The target is a response regulator transcription factor from Bacillota, and the sequence here may be just one domain of it.

Target sequence: MINILIVEDEKNISELIKINLTDSGYHCICAYDGGAAAEMIDSGSFDLILLDIMLPVINGYELLEYIRPRDIPVICITARAGVEDRVKGLKLGADDYLVKPFEIVELLARVESVLRRNKKSDRFHEIADPRIN

Starting minibinder, 69 residues: SEEELKKLLKKPRRVFRRFMKRLRESFIERNGDDEEALKKYLRRTRRNFIKVYSNRYGISEEVLKKAFQ

This is the structural model for those sequences.
Amino acid sequence: MINILIVEDEKNISELIKINLTDSGYHCICAYDGGAAAEMIDSGSFDLILLDIMLPVINGYELLEYIRPRDIPVICITARAGVEDRVKGLKLGADDYLVKPFEIVELLARVESVLRRNKKSDRFHEIADPRIN
Amino acid sequence: SEEELKKLLKKPRRVFRRFMKRLRESFIERNGDDEEALKKYLRRTRRNFIKVYSNRYGISEEVLKKAFQ
């Protein structure tokens, strides 16, 4: 089961993302502020984090720094941020970007792509098990 | 009660401390020994955490400031 954390303060957007990812077979948990996100990241286990960099009050880049040592893939979501903001996020370890407004089809494709890349780089291989990948 | 408040804030306080520690380390890695800028950055970050938690839990910022020392 793939577990996705959705960090987005606009509840309508967060729920729209959750509904569509759930329909695609992912298990999703929503955090609506940076404090809740930090707590969930600290205590939970996630295969992917969708992070709105434009979080109010607690800076999304600060959350990205907090996530970085955990080696969890991150897709940053942002409203029409300049090239400088995109470069900063990538330097801080984001695996992809999605610019608001976005199509749900694009979101789903990027989620699948990031998960595929990280599953293919599998942290271990069982060479002696021909029944599995 | 004060004991119930301490239990409620145990996890938020632990997360706050880990978050601040990580940000301090990251700031120093990127910016070096600018002590004035680091202090200003961490003060702002602490204030922001207290604001978010106050709104989330309905606890006054003064109480949280004491708990998050």
């Amino acid at each position: 089961m793939i577990n996705i954390l959705i960090v987005e303060d606009e509840k309508n957007i967060s729920e729209l993302i959750k509904i569509n990812l759930t329909d695609s077979g992912y298990h999703c948990i929503c955090a609506y502020d940076g404090g809740a996100a930090a707590e969930m990241i600290d205590s939970g286990s996630f295969d992917l984090i969708l992070l709105d960099i434009m979080l109010p009050v607690i800076n999304g880049y600060e959350l990205l720094e907090y996530i970085r040592p955990r080696d969890i893939p991150v897709i940053c979501i942002t409203a029409r941020a300049g090239v400088e903001d995109r470069v900063k996020g990538l330097k801080l370890g984001a695996d992809d970007y999605l610019v608001k407004p976005f199509e749900i089809v694009e979101l789903l494709a990027r989620v699948e792509s990031v998960l595929r890349r990280n599953k293919k780089s599998d942290r271990f291989h069982e060479i002696a098990d021909p029944r599995i990948n | 009660s004060e004991e119930e408040l301490k239990k409620l804030l145990k996890k938020p306080r632990r997360v706050f401390r880990r978050f601040m520690k990580r940000l301090r380390e990251s700031f120093i890695e990127r910016n070096g020994d600018d002590e004035e800028a680091l202090k200003k950055y961490l003060r702002r970050t602490r204030r922001n955490f207290i604001k978010v938690y106050s709104n989330r839990y309905g606890i006054s910022e003064e109480v949280l400031k004491k708990a998050f020392q």

The site on the target is largely helical and rich in acidic residues. One stretch supplies G35, A36, A38, E39, D42 and S43, another supplies E62, L63, E65, Y66, R68 and P69, and loops add D33, V57 and I58. The binder faces them with helices 1 and 2.

Nothing here has been assayed, so all structures and all effects on binding are a model's predictions. Each trial edits the best design so far, which I call the template, and edited positions always belong to the binder.

## Trial 1: position 19

The edit is F to L at position 19, in helix 1, where the phenylalanine rests against the target's E62, L63 and Y66. For this edit, predicted binding to the target is lower, so the starting design remains the template.

The variant has no reliable pose from which to read contacts. Leucine is still hydrophobic, but it probably cannot cover this patch as a broad, flat ring does.

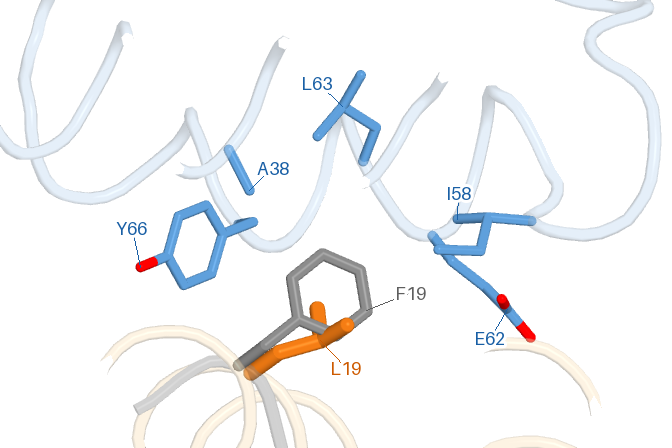
F to L at position 19 near the target's E62, L63 and Y66, with the old side chain in gray, the new one in orange and target residues in blue. Only one of the repeated predictions is pictured each time, with dashes for its possible hydrogen bonds; a bond that most other predictions lack is treated as absent in the text.

## Trial 2: position 23

One turn along, the edit is L to M at position 23. The leucine lies against the target's E62 and E65. Taken alone, this variant may well bind more tightly than the template, going by the prediction, and it becomes the new template.

Methionine keeps those contacts and also reaches the target's Y66. Elsewhere, binder residues R18, F19 and Y41 lose packing against the target's D42, L63 and E62, respectively. The longer, flexible side chain plausibly fits well enough against the tyrosine to outweigh that.

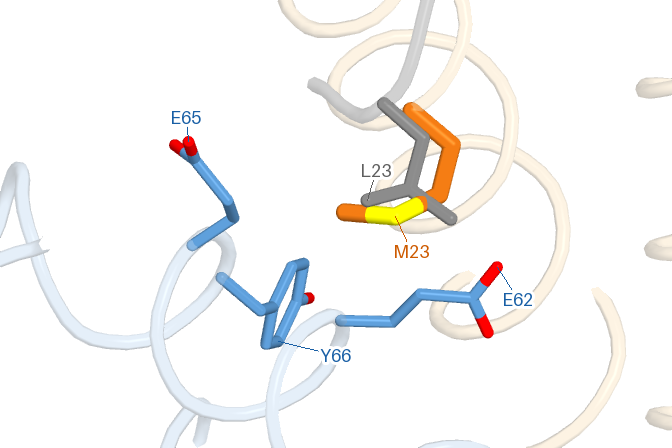
L to M at position 23, with the target's E62, E65 and Y66.

## Trial 3: position 19

The edit is F to P at position 19, whose ring now leans on the target's Y66. The variant is predicted to bind far less avidly than the template, and F19 stays.

No convincing bound arrangement emerges. Proline removes the aromatic surface, as leucine does, and it also lacks the backbone NH that a helix needs. Distortion of helix 1 could explain the heavier penalty.

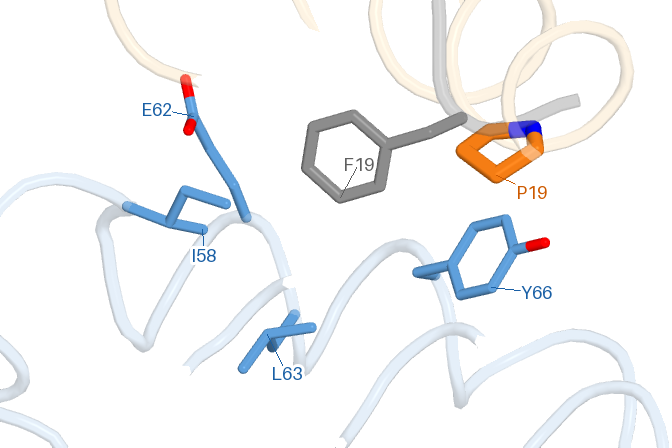
F to P at position 19, overlaid on the template's pose, with the target's I58, E62, L63 and Y66.

## Trial 4: position 26

Here the edit is S to T at position 26, in helix 1. The serine sits against the target's E65 and hydrogen bonds to it. Computed binding holds steady, and the template is unchanged.

Threonine still touches E65 but loses the hydrogen bond. That suggests the bond is worth little, or that the added methyl group makes up for it.

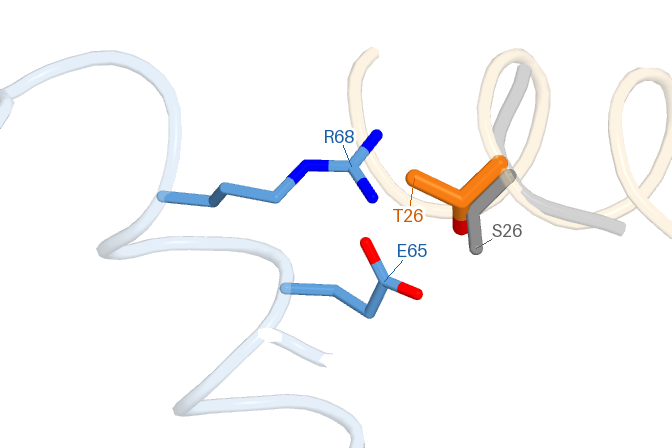
S to T at position 26, with the target's E65 and R68.

## Trial 5: position 45

In helix 2, the edit is T to I at position 45, where the threonine only grazes the target's E62. On its own, this edit may well tighten binding, according to the model, and it is carried forward.

Isoleucine settles against E62, while the binder's Y41 loses a hydrogen bond to that residue. Glutamate has a nonpolar stem beneath its charged tip, and a larger hydrophobic neighbor probably covers that stem better.

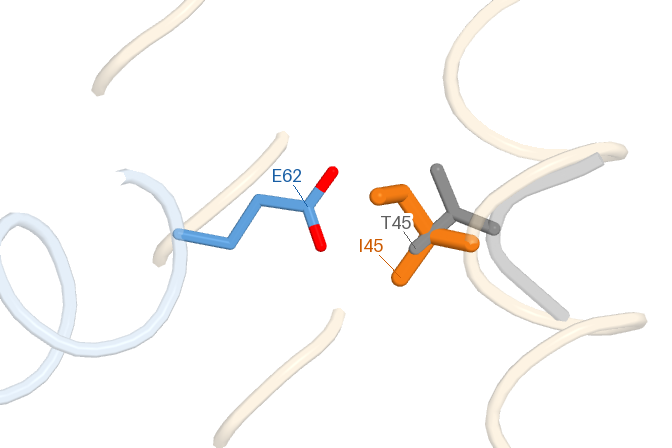
T to I at position 45, with the target's E62.

## Trial 6: positions 53 and 56

Helix 2 gets a pair of edits, Y to M at position 53 and R to N at position 56. The tyrosine contacts the target's G35 and E39, hydrogen bonding to the backbone of G35 and to E39. The arginine touches the target's A36 and forms salt bridges with D33 and E39. The variant is expected to bind more avidly than the template, and both edits are kept.

M53 retains the packing against G35 and E39 without the hydrogen bonds, and N56 hydrogen bonds to D33. The binder's Y57 now touches and hydrogen bonds to E39, its R14 gains a salt bridge with the target's D42, and its K51 loses packing against the target's V57. Slimmer side chains may let neighboring residues engage, but neither edit can be credited separately.

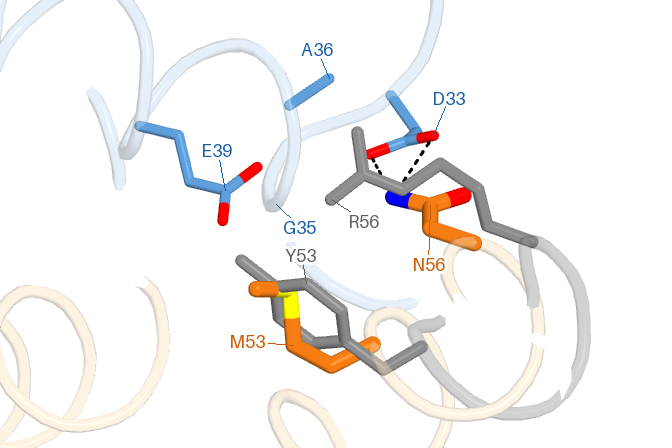
Y to M at position 53 and R to N at position 56, with the target's D33, G35, A36 and E39.

## Trial 7: position 11

The edit is K to R at position 11, in helix 1. The lysine lies along the target's E39 and hydrogen bonds to S43. Predicted binding stays about level, so the template keeps its lysine.

Arginine preserves the charge but only brushes E39 and S43. The lysine's particular contacts therefore seem to contribute little.

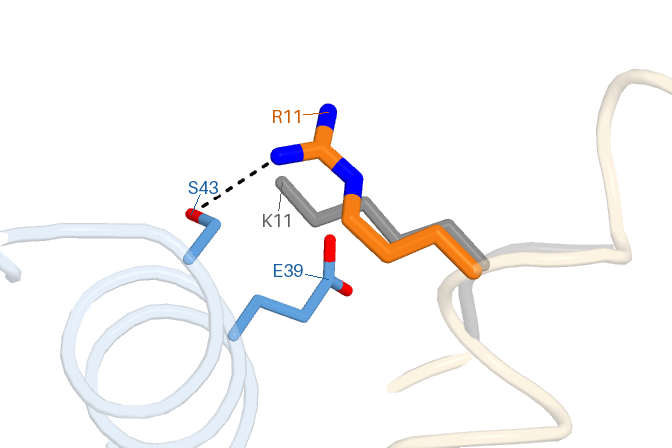
K to R at position 11, with the target's E39 and S43.

## Trial 8: positions 22 and 44

The edits are R to V at position 22, in helix 1, and R to K at position 44, in helix 2. R22 hydrogen bonds to the backbone of the target's E65 and rests on Y66 and P69, close to the like charge of R68. R44 forms a salt bridge with the target's E62. In the model, this variant may well bind as tightly as the template, and neither edit is adopted.

V22 retains only the Y66 contact, K44 hardly reaches E62, and the binder's R18 ends up near the target's positively charged R70. The lost contacts may be minor, or relief from repulsion by R68 may offset them.

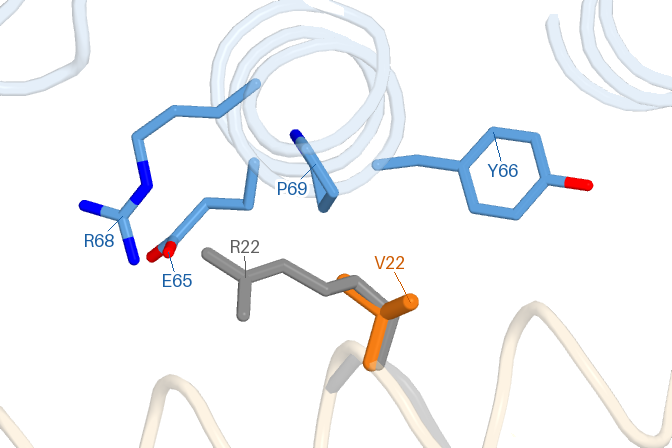
R to V at position 22, with the target's E65, Y66, R68 and P69.

## Trial 9: position 26

The edit is S to K at position 26, replacing the serine that touches and hydrogen bonds to the target's E65. This variant is predicted to bind much less avidly than the template and is set aside.

Lysine contacts E65 without forming a salt bridge, and it brings positive charge close to the target's R68. Threonine also loses the hydrogen bond with no apparent cost, so charge repulsion or extra length is the likelier cause.

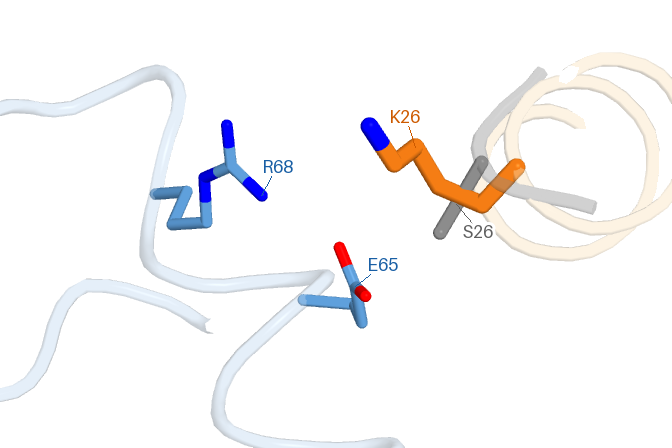
S to K at position 26, with the target's E65 and R68.

## Trial 10: position 22

Now R to V at position 22 is the only edit. It removes the arginine that binds the backbone of the target's E65 and lies on Y66 and P69, near R68. Modelled binding is essentially unchanged, and the template stands.

Valine again touches just Y66, and the binder's R18 again sits near the target's R70. Trading one unfavorable charge pairing for another may contribute to the tie. Comparison with trial 8 also suggests that R to K at position 44 matters little.

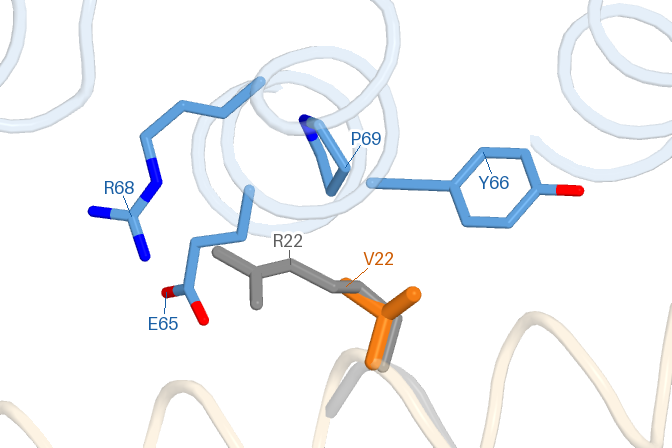
R to V at position 22 as a single edit, with the target's E65, Y66, R68 and P69.

## Trial 11: position 15

The edit is V to Y at position 15, in helix 1, where valine nestles among the target's A38, E39 and D42. Taken alone, the variant may well bind far less tightly than the template, by the model's estimate, so valine stays.

The binder cannot be placed with confidence. A tyrosine ring is probably too large for a spot where the binder's helix approaches the target's so closely.

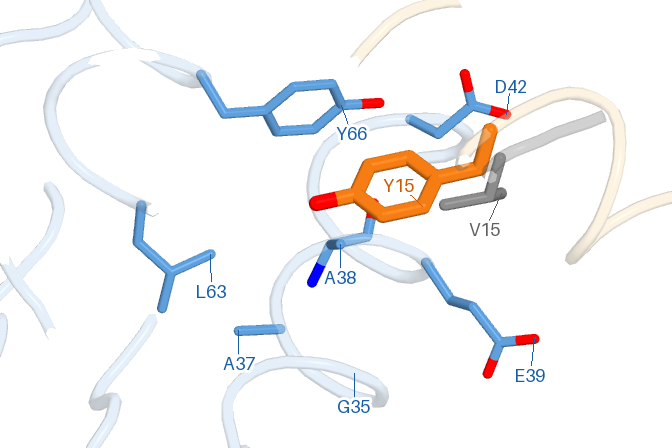
V to Y at position 15, overlaid on the template's pose, with target residues including A38, E39 and D42.

## Trial 12: position 48

The edit is N to Q at position 48, in helix 2. The asparagine touches the target's V57 and hydrogen bonds to its backbone. The variant is expected to bind less avidly than the template and is not kept.

Glutamine makes the same contacts, so they do not explain the drop. Its extra methylene may make the same hydrogen bond harder to hold comfortably.

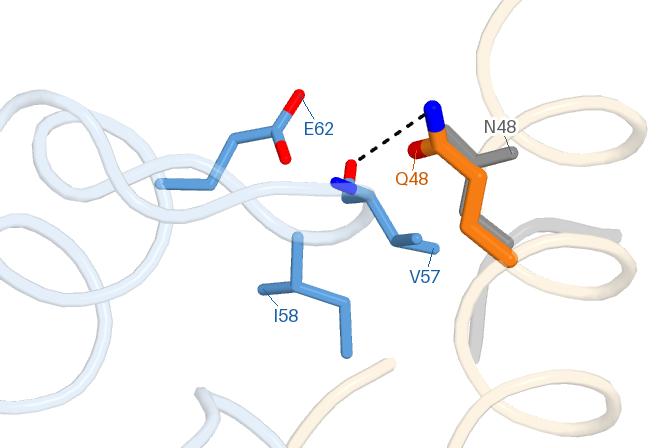
N to Q at position 48, with the target's V57, I58 and E62.

## Trial 13: position 18

In helix 1, the edit is R to N at position 18, whose arginine forms a salt bridge with the target's D42. Predicted binding is steady, and the template is retained.

Asparagine hydrogen bonds to D42 and touches the target's Y66, while the binder's K11 loses packing against the target's E39. A neutral polar partner seems sufficient here, perhaps because the binder's R14 still pairs with D42.

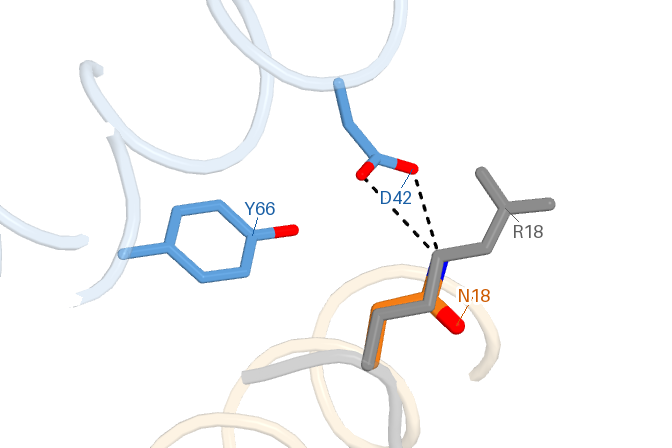
R to N at position 18, with the target's D42 and Y66.

## Trial 14: position 51

The edit is K to R at position 51, in helix 2, where lysine makes only glancing contact with the target's V57. By itself, the edit is predicted to leave binding about as tight as the template's, and it is not taken up.

Arginine finds no persistent partner on the target. This position probably lies too far toward the rim for such a conservative swap to matter.

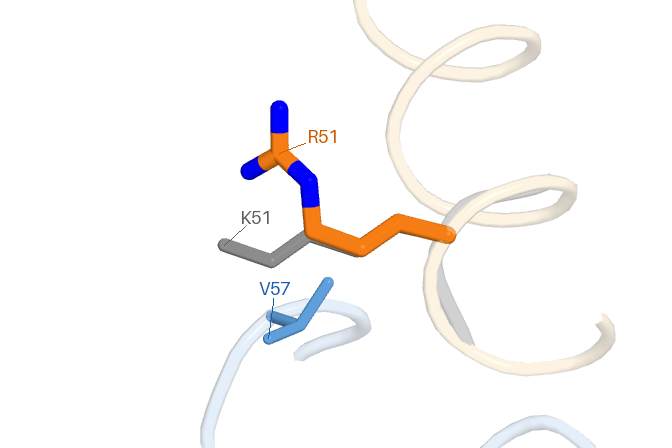
K to R at position 51, with the target's V57.

## Trial 15: positions 48 and 57

The edits are N to A at position 48 and Y to F at position 57, both in helix 2. N48 touches the target's V57 and hydrogen bonds to its backbone, while the binder's Y57 touches and hydrogen bonds to the target's E39. The variant is expected to bind far less avidly than the template, and both edits are dropped.

A48 still touches V57, F57 scarcely meets E39, and both hydrogen bonds are gone. The binder's K51 gains packing against V57, but its R14 loses the salt bridge to the target's D42 and its M53 comes away from E39. Losing these polar anchors plausibly loosens the interface, though the cost cannot be assigned to either edit.

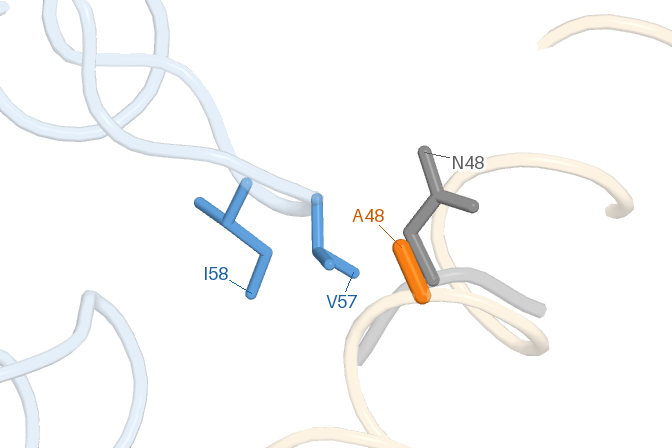
N to A at position 48, with the target's V57 and I58.

## Trial 16: position 23

The edit is M to Q at position 23, where methionine lies across the target's E62, E65 and Y66. For this edit, computed binding is much lower, and methionine stays.

No dependable pose is found. Glutamine is similar in length but ends in a polar amide. Alongside the leucine result, this suggests the position needs nonpolar character as well as reach.

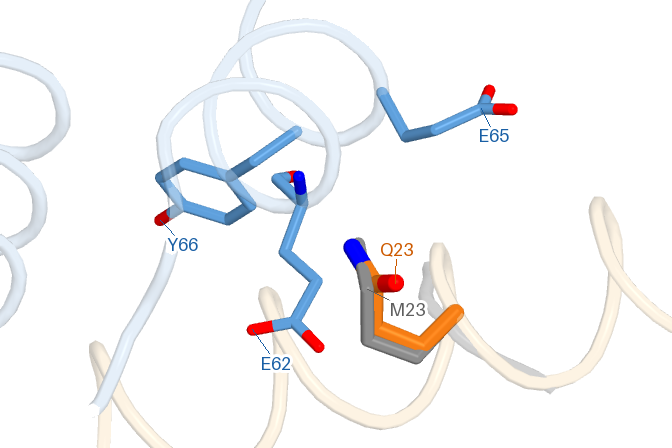
M to Q at position 23, overlaid on the template's pose, with the target's E62, E65 and Y66.

## What this target wants from a binder

The best design overall is the template from trial 6, carrying L to M at position 23, T to I at 45, Y to M at 53 and R to N at 56. Its interface is modelled with confidence, and its predicted binding is far better than the starting design's.

Final sequence: SEEELKKLLKKPRRVFRRFMKRMRESFIERNGDDEEALKKYLRRIRRNFIKVMSNNYGISEEVLKKAFQ

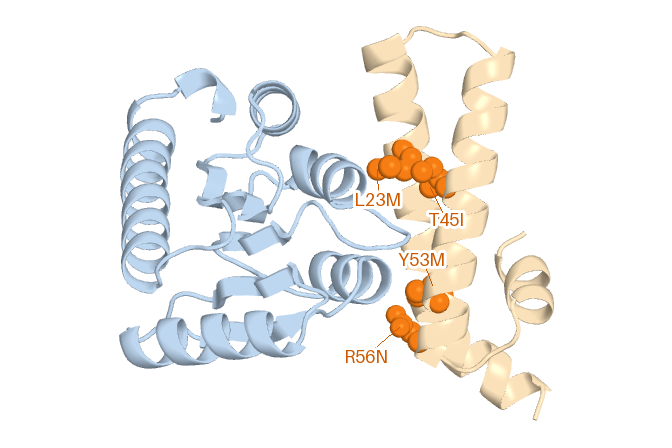
The final complex, with the target in pale blue, the binder in pale orange and side chains that differ from the start as orange spheres.

Although the site is acidic, the predictions favor well-fitted nonpolar side chains at its center. On the binder, that means compact valine at 15 against the target's A38, E39 and D42, an aromatic ring at 19 and methionine at 23 against E62 and Y66, and isoleucine at 45 against E62. Binder residues F49 and V52 cover the target's I58, though neither is tested.

Around that core, the predictions favor asparagine at binder position 48 for the backbone of the target's V57, a small residue at 26, and M53 with N56 as a pair. The binder's Y57, hydrogen bonded to the target's E39, is worth keeping, though its role is not isolated. Binder positions 11, 18, 22, 44 and 51 tolerate the swaps tried.

The predictions argue against bulk at binder position 15, leucine or proline at 19, a polar amide at 23, lysine at 26 near the target's R68, a longer amide at 48, and removing the hydrogen-bonding groups at 48 and 57 together.